# Substitutions in a minibinder against a putative glyoxalase

The target is a putative glyoxalase/bleomycin resistance protein/dioxygenase from Actinomycetes.

Target sequence: MSTITDIRTVGITTADQDKAIAFYRDTLGFDVRLDVDGPTRWIEVAPPGGGVSLALEAGDRPTGEISETGIRFTVPDAAAERDALSSGGVSVGELLRWPGVPPMFTFDDPDGNRFVIIEQAS

Starting binder sequence: SKEEEKKIERELKELEEAIDEFEEKVKKLNLKGLFKLMGHMLLKASENYILEAKGIKNKKAVKEIKKLKKRLEEIIKNN

Predicted complex (target, then binder):
Amino acid sequence: MSTITDIRTVGITTADQDKAIAFYRDTLGFDVRLDVDGPTRWIEVAPPGGGVSLALEAGDRPTGEISETGIRFTVPDAAAERDALSSGGVSVGELLRWPGVPPMFTFDDPDGNRFVIIEQAS
Amino acid sequence: SKEEEKKIERELKELEEAIDEFEEKVKKLNLKGLFKLMGHMLLKASENYILEAKGIKNKKAVKEIKKLKKRLEEIIKNN
Repeated sequence: MSTITDIRTVGITTADQDKAIAFYRDTLGFDVRLDVDGPTRWIEVAPPGGGVSLALEAGDRPTGEISETGIRFTVPDAAAERDALSSGGVSVGELLRWPGVPPMFTFDDPDGNRFVIIEQAS
Repeated sequence: SKEEEKKIERELKELEEAIDEFEEKVKKLNLKGLFKLMGHMLLKASENYILEAKGIKNKKAVKEIKKLKKRLEEIIKNN
């Protein structure tokens, strides 16, 4: 009988924390929940109203390398979201529509971290 | 009913087309994480179609959907 209640934070690596904050805040509309200086800078971002946060951790991200994060976001309308991201200059994958499967596509952040967006109508 | 039979025939055709597209894309677009996810979701959809076909006692559709499901399992396993 576990007492675990939540996944609180998932870490991703960025070569430039300021650039990453700008992407998640300004392009994706996430809140910056924490940005704390210290021996290392600790940053967490999350969708408004969301529970789980992303930690934007400083580290090496080789140019051109794609890292599949395994992180999947939900949106109410995947086609509309893909169009908005693409118009904003985000690298997006093909919108896939198959029977019995919600619409999905990938996008990459500036560091090449790859996410999946899955449609879940409200 | 006649409407239920027509729905299953449409679903069978759509499933086969989705598996064809999945096979093509998994070979060409080195996107293993996404296609692994979608492949397993498509497997779940095929299981639901089998149950639907069994519910209206369409033995031919059950057989055909099971063949498509097995084909999909092999594609996932080999990629």

Every structure here is predicted, and every verdict on binding is computed from those structures rather than measured.

## The binder's loop and helix 2

Q: The first mutant changes Leu31 to Glu in the binder's loop. Its parent, the starting design, has no reliable placement on the target, so the leucine's partners are unknown. What does a negative charge do here?

A: It is expected to make little difference. The mutant cannot be placed reliably either, and the parent, meaning the best design so far, stays the same.

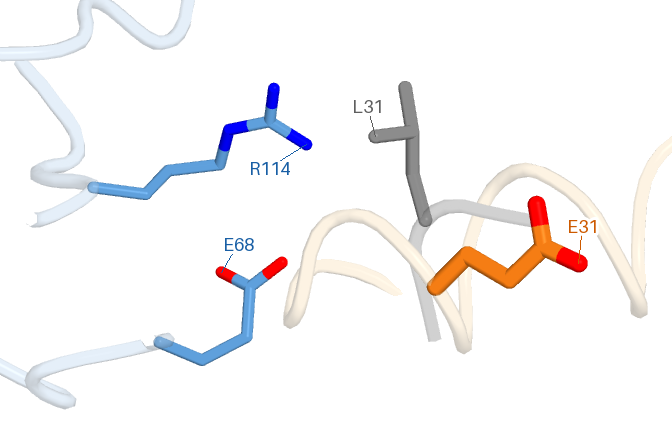
Binder Leu31 to Glu, with the old side chain in gray, the new one in orange, and target Glu68 and Arg114 in blue. Only one of the repeated predictions is pictured each time, with dashes for its possible hydrogen bonds; the description keeps to bonds found in a majority of the models.

Q: What about Tyr49 to Ala, which removes an aromatic ring of uncertain role from helix 2?

A: The substitution is expected to hurt. Alanine offers neither tyrosine's broad surface nor its hydroxyl, and either loss might matter, though there are no trustworthy contacts to check.

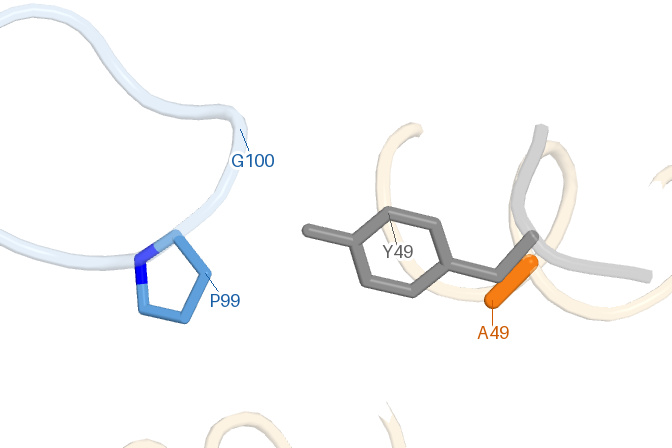
Binder Tyr49 to Ala, shown with target Pro99 and Gly100.

Q: Met38, also in helix 2, has no established partners. How does Met38 to Tyr fare?

A: It is expected to hurt, and the binding mode remains unresolved. A rigid ring may fit poorly where methionine's slender chain can bend.

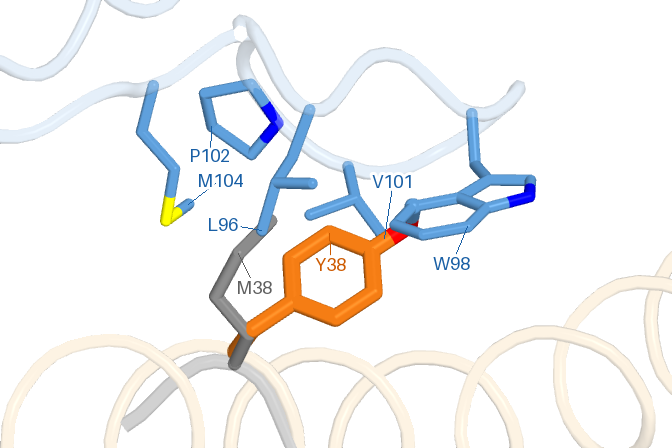
Binder Met38 to Tyr, with target Leu96, Trp98, Val101, Pro102 and Met104.

Q: One turn along, where contacts are equally uncertain, Leu42 to Ile changes shape while preserving size. Does that matter?

A: Yes, it is expected to hurt. Isoleucine branches next to the backbone, which generally suits a helix less well and could also alter packing. The uncertain complex cannot distinguish these explanations.

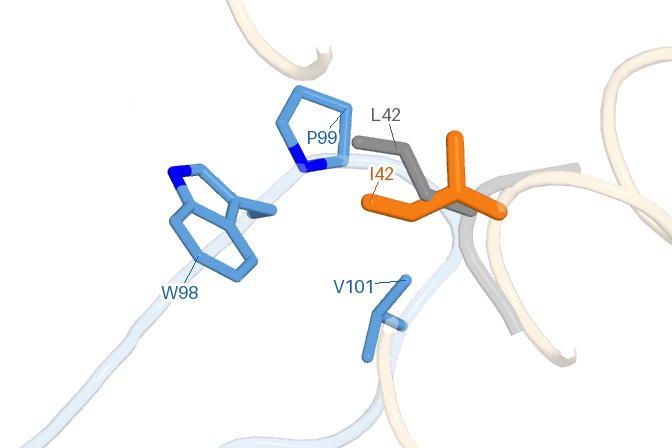
Binder Leu42 to Ile, alongside target Trp98, Pro99 and Val101.

## Charged and nonpolar positions on the two helices

Q: Glu21 to Lys reverses a charge on the binder's helix 1, at a residue with no known target partner so far. Which way does the prediction move?

A: The reversal is expected to hurt. The position may prefer an acid, perhaps to balance the binder's many lysines, but no dependable contacts explain the result.

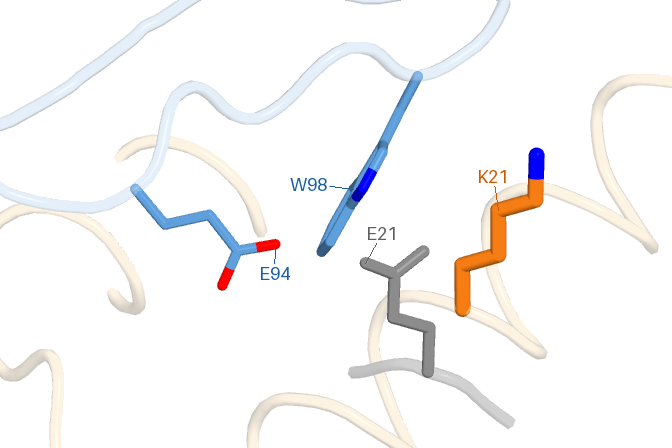
Binder Glu21 to Lys, with target Glu94 and Trp98.

Q: Met41 to Ser puts a small polar residue in helix 2. With the methionine's contacts still unknown, what would you predict?

A: Serine is expected to hurt. The mutant has no convincing position on the target, so the loss of nonpolar surface is only a plausible cause.

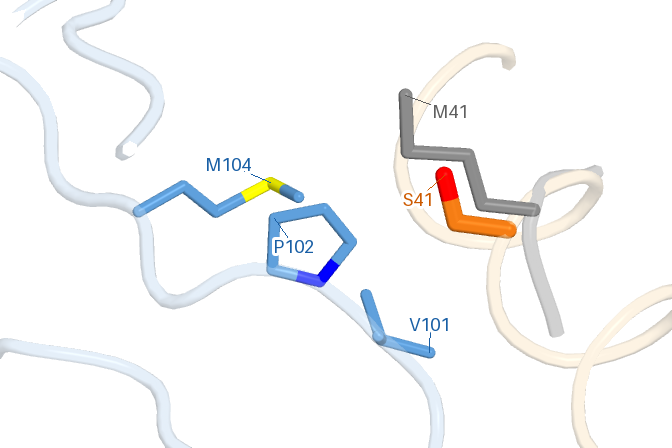
Binder Met41 to Ser, shown with target Val101, Pro102 and Met104.

Q: Suppose the same methionine gives way to a somewhat larger polar residue. What comes of Met41 to Asn?

A: This too is expected to hurt, with the complex still undefined. Serine and asparagine are both shorter, more polar and less inclined to form a helix than methionine, which suggests that the position needs a long, hydrophobic helix former.

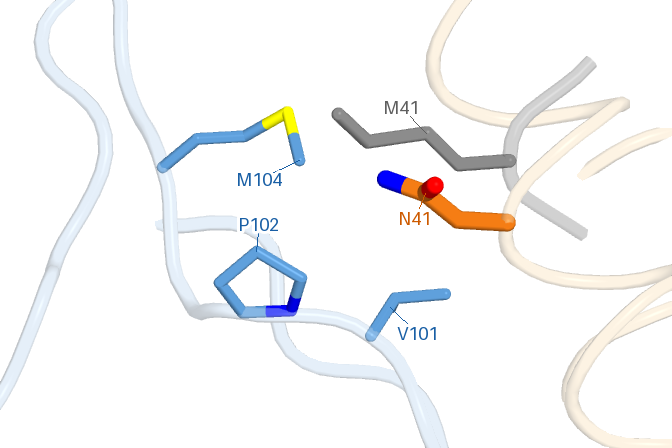
Binder Met41 to Asn, with target Val101, Pro102 and Met104.

Q: Leu42 to Val keeps that helix 2 position hydrophobic but shortens it. The leucine's partners remain unsettled. What is the effect?

A: Valine is expected to hurt, and it yields no reliable contacts. Since isoleucine also falls short at leucine's full size, branching beside the backbone is a likelier shared cause than lost bulk.

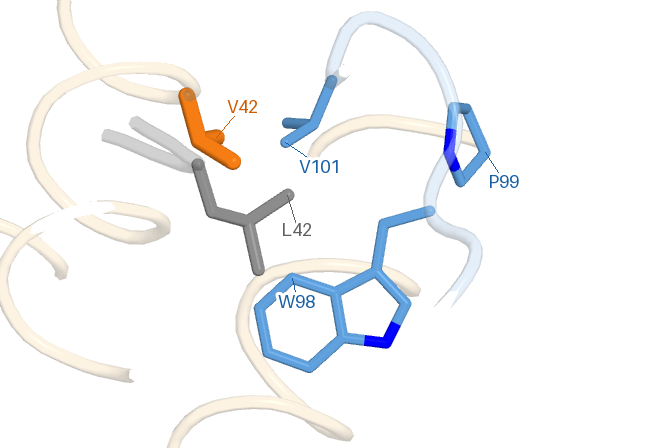
Binder Leu42 to Val, alongside target Trp98, Pro99 and Val101.

Q: Back on helix 1, still without known contacts, how does Glu21 to Asp compare with the parent?

A: It is expected neither to help nor to hurt, and the parent keeps its glutamate. Placement stays uncertain, but together with the lysine mutant this hints that charge matters more here than length.

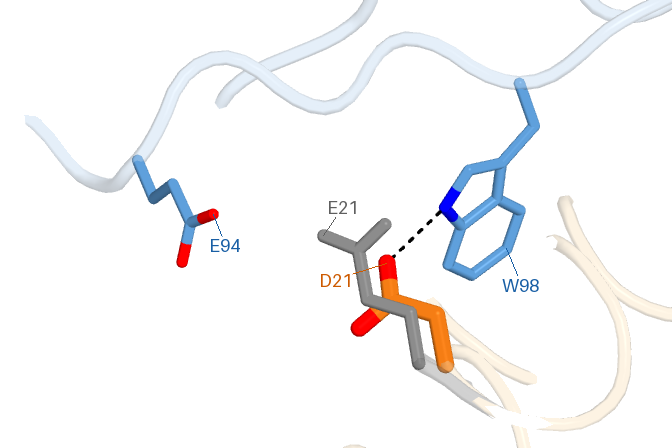
Binder Glu21 to Asp, with target Glu94 and Trp98.

Q: Phe35 lies near the start of helix 2, its partners undetermined. What follows from Phe35 to Pro?

A: Proline is expected to hurt. It removes the aromatic ring, restricts the backbone and lacks the amide hydrogen used in helical hydrogen bonds. Without a credible complex, any of these could be responsible.

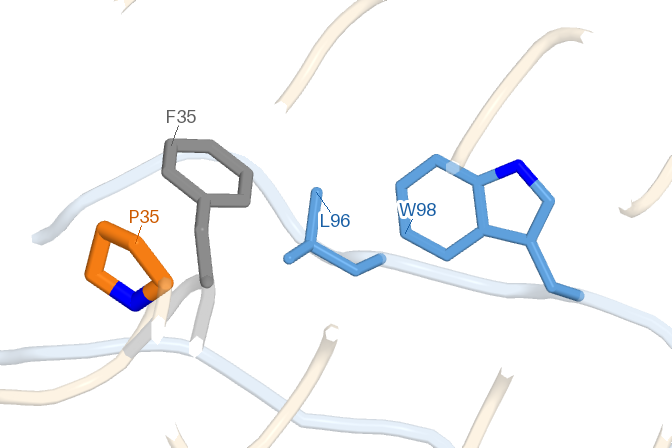
Binder Phe35 to Pro, shown with target Leu96 and Trp98.

## The loop backbone and the far end of helix 2

Q: Asn30 to Gly removes a side chain from the binder's loop, where no contacts can yet be assigned. What happens?

A: The substitution is expected to help greatly, and this mutant becomes the parent. The binder now takes a defined position on the target, although Gly30 itself makes no consistent contact with it. The benefit is therefore probably indirect. Glycine reaches backbone angles that are difficult for other residues, and it may let the loop turn so that the helices meet the target together.

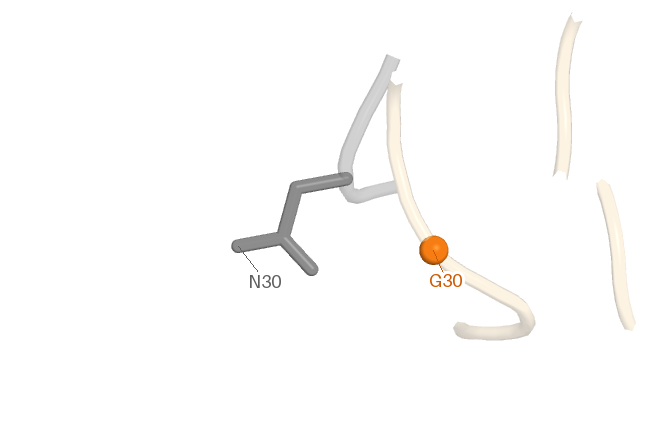
Binder Asn30 to Gly, with no target residue near enough to be drawn.

Q: In the new parent, Ser46 on helix 2 has no regular contact with the target. What does Ser46 to Phe do?

A: It is expected to help, and Phe46 joins Gly30 in the parent. The ring finds no steady target partner either, but contacts shift elsewhere. Binder Leu15 now rests against target Pro99, and binder Tyr49 forms a hydrogen bond to the backbone of target Gly100, while binder Glu21 stops leaning on target Trp98. Phenylalanine may improve packing within the binder and so adjust how its helices meet this target loop.

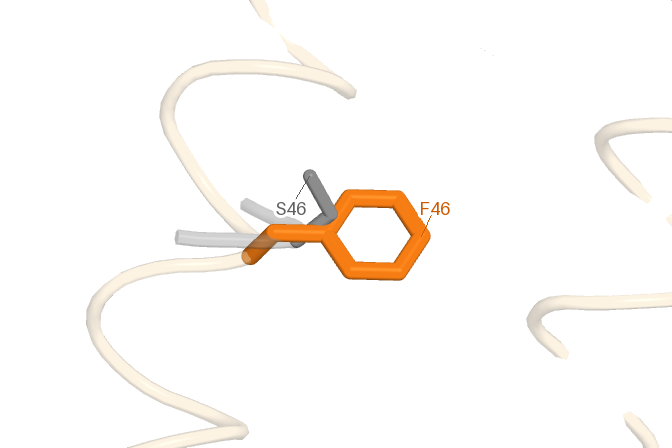
Binder Ser46 to Phe, with no target residue close enough to show.

## Around the target's Trp98 and Pro99

Q: Binder Met38 now nestles among target Leu96, Trp98, Val101 and Met104. How does Met38 to Tyr fare in this parent?

A: It is expected to hurt badly. Tyrosine touches the same residues and even adds a hydrogen bond to the backbone of target Trp98. However, binder Glu14, Leu15 and Ala18 all lose contact with target Pro99. The bulky ring probably props helix 1 away from the target loop, a cost that the local hydrogen bond does not appear to repay.

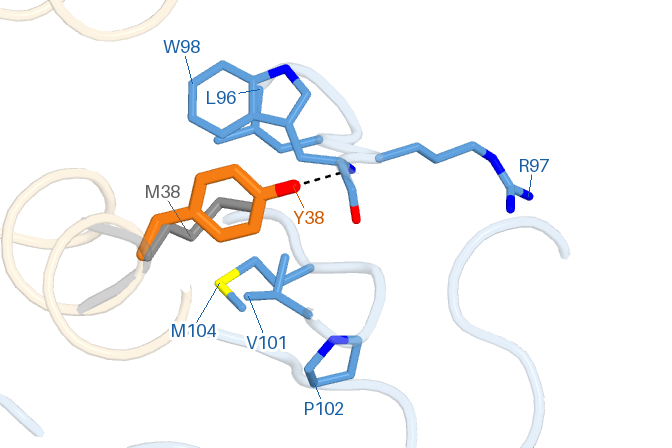
Binder Met38 to Tyr, among target Leu96, Arg97, Trp98, Val101, Pro102 and Met104.

Q: On helix 1, binder Ala18 sits against target Trp98 and Pro99. What is the result of lengthening it, with Ala18 to Met?

A: The longer side chain is expected to hurt a great deal. Met18 still meets both residues, and binder Glu21 and Lys25 gain contact with target Trp98, but binder Glu14, Leu15 and Tyr49 come away from target Pro99. Alanine's small size seems to allow a close approach that methionine disturbs.

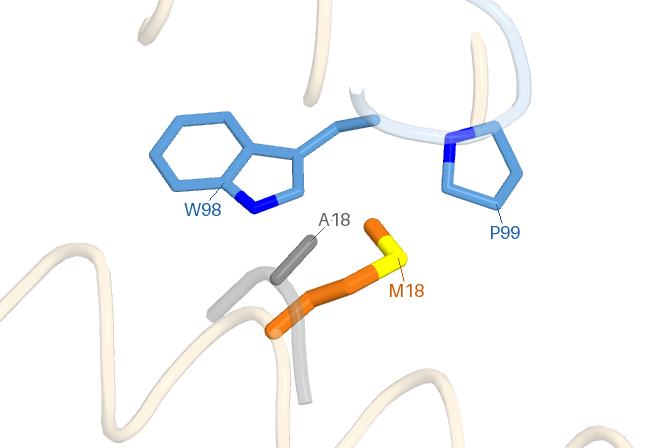
Binder Ala18 to Met, beside target Trp98 and Pro99.

Q: Met38 to Gln offers target Leu96, Trp98, Val101 and Met104 a flexible side chain of about methionine's length, ending in an amide. How does this mutant compare?

A: Glutamine is expected to hurt severely. It still reaches target Leu96, Trp98 and Met104 but loses Val101. Burying an amide among nonpolar groups likely strips it of water without supplying new partners. Taken with tyrosine, this suggests that the site needs a side chain that is both slender and hydrophobic.

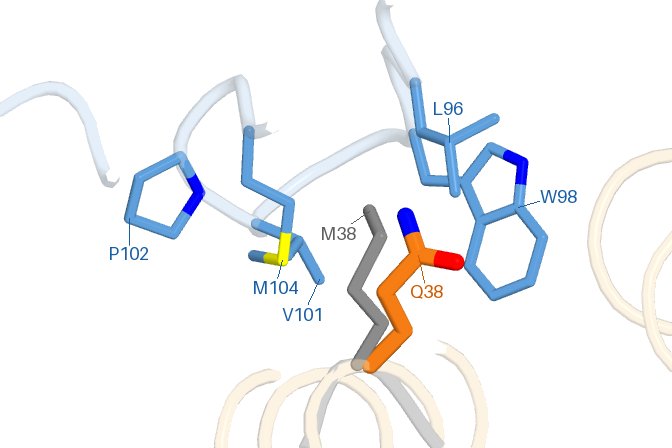
Binder Met38 to Gln, among target Leu96, Trp98, Val101, Pro102 and Met104.

## The loop between the binder's helices

Q: In the parent carrying Gly30 and Phe46, binder Leu31 makes no lasting contact with the target. What does Leu31 to Glu do in this setting?

A: Here it is expected to help, and the mutant becomes the parent. Glu31 only grazes target Glu68, Thr106 and Arg114, but its neighbours engage. The backbone of binder Gly30 forms a hydrogen bond with target Arg114, and that of binder Gly33 with target Glu68. Binder Glu21 also returns to target Trp98, while binder Leu37 loses target Ile118.

Glutamate may help settle the loop beside this polar patch. The same substitution is neutral in the starting design, so its value seems to depend on one or both of the substitutions already kept.

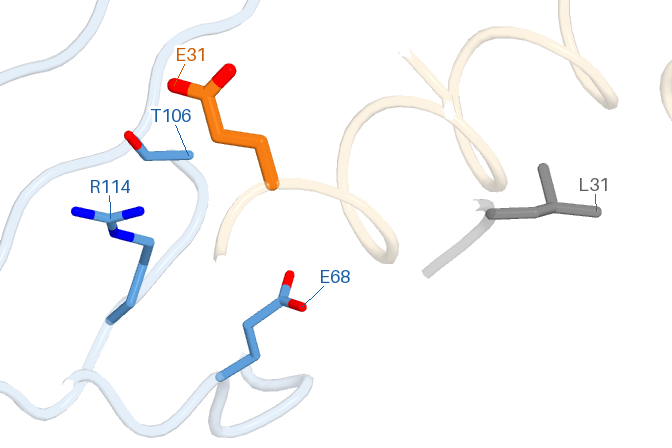
Binder Leu31 to Glu, with the old binder laid onto the new pose near target Glu68, Thr106 and Arg114.

Q: Binder Gly30 now holds target Arg114 through its backbone. What happens with Gly30 to Arg?

A: Arginine is expected to hurt substantially. The hydrogen bond to target Arg114 disappears, and Arg30 merely brushes target Glu68. Farther off, binder Ala18 loses target Trp98 and binder Leu34 loses target Leu96. Binder Met41 gains target Ile118, binder Tyr49 settles against target Gly100, and binder Glu21 moves clear of the like charge on target Glu94, but these changes do not compensate.

Both asparagine and arginine fare much worse than glycine, which supports the idea that this turn needs backbone freedom. Repulsion from target Arg114 might add to arginine's cost.

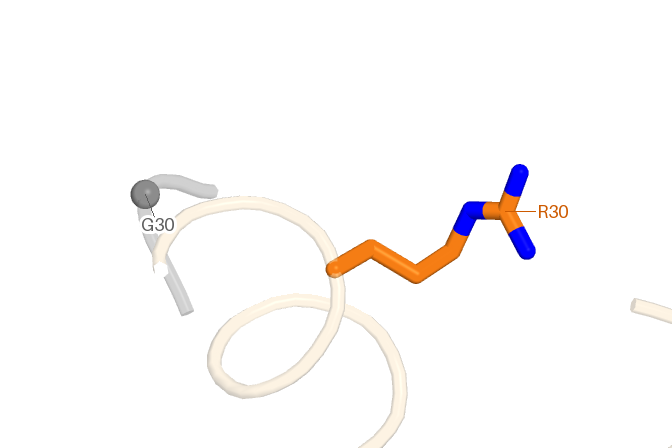
Binder Gly30 to Arg, with the old binder laid onto the new pose and no target residue near enough to be drawn.

## The whole interface

The best design overall carries Asn30 to Gly, Leu31 to Glu and Ser46 to Phe. Its interface is modelled with confidence, and it is predicted to bind far better than the starting design.

Final binder sequence: SKEEEKKIERELKELEEAIDEFEEKVKKLGEKGLFKLMGHMLLKAFENYILEAKGIKNKKAVKEIKKLKKRLEEIIKNN

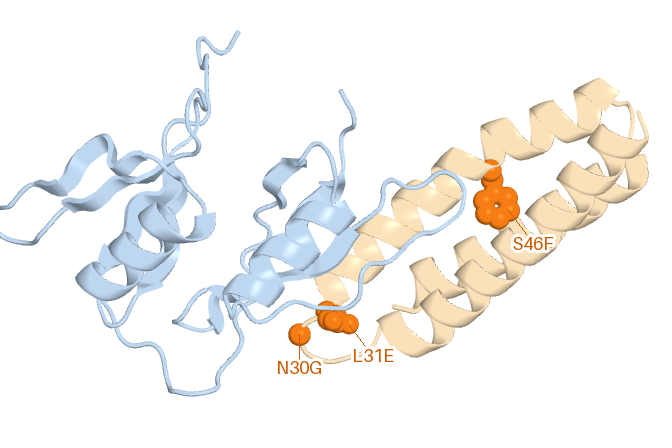
The final complex, with the target in pale blue, the binder in pale orange, and the side chains that differ from the start as orange spheres.

The predictions favor a hydrophobic helical face laid over the target's loop from Leu96 to Pro102 and the adjoining strand residue Met104. Binder Leu34, Phe35, Leu37, Met38, Met41 and Leu42 supply that face. Among the residues tried, flexible, nonpolar methionine is preferred at 38 and 41, leucine at 42, and aromatic rings at 35 and 49, where tyrosine meets target Pro99 and Gly100. Apart from position 38, these preferences come from a parent whose placement is uncertain.

On helix 1, binder Leu15, Ala18, Glu21 and Phe22 help cover target Trp98 and Pro99, with a small residue favored at 18, and binder Lys25 forms a salt bridge with target Glu94. An acid is preferred to lysine at 21 in the starting design, which its eventual closeness to target Glu94 does not explain. Glycine at 30, glutamate at 31 and phenylalanine at 46 appear to work mainly by positioning the binder, whose loop backbone pairs with target Glu68 and Arg114.

The predictions disfavor extra bulk at binder positions 18 and 38, polar side chains at 38 and 41, branching beside the backbone at 42, proline at 35, alanine at 49, and asparagine or arginine in place of the glycine at 30.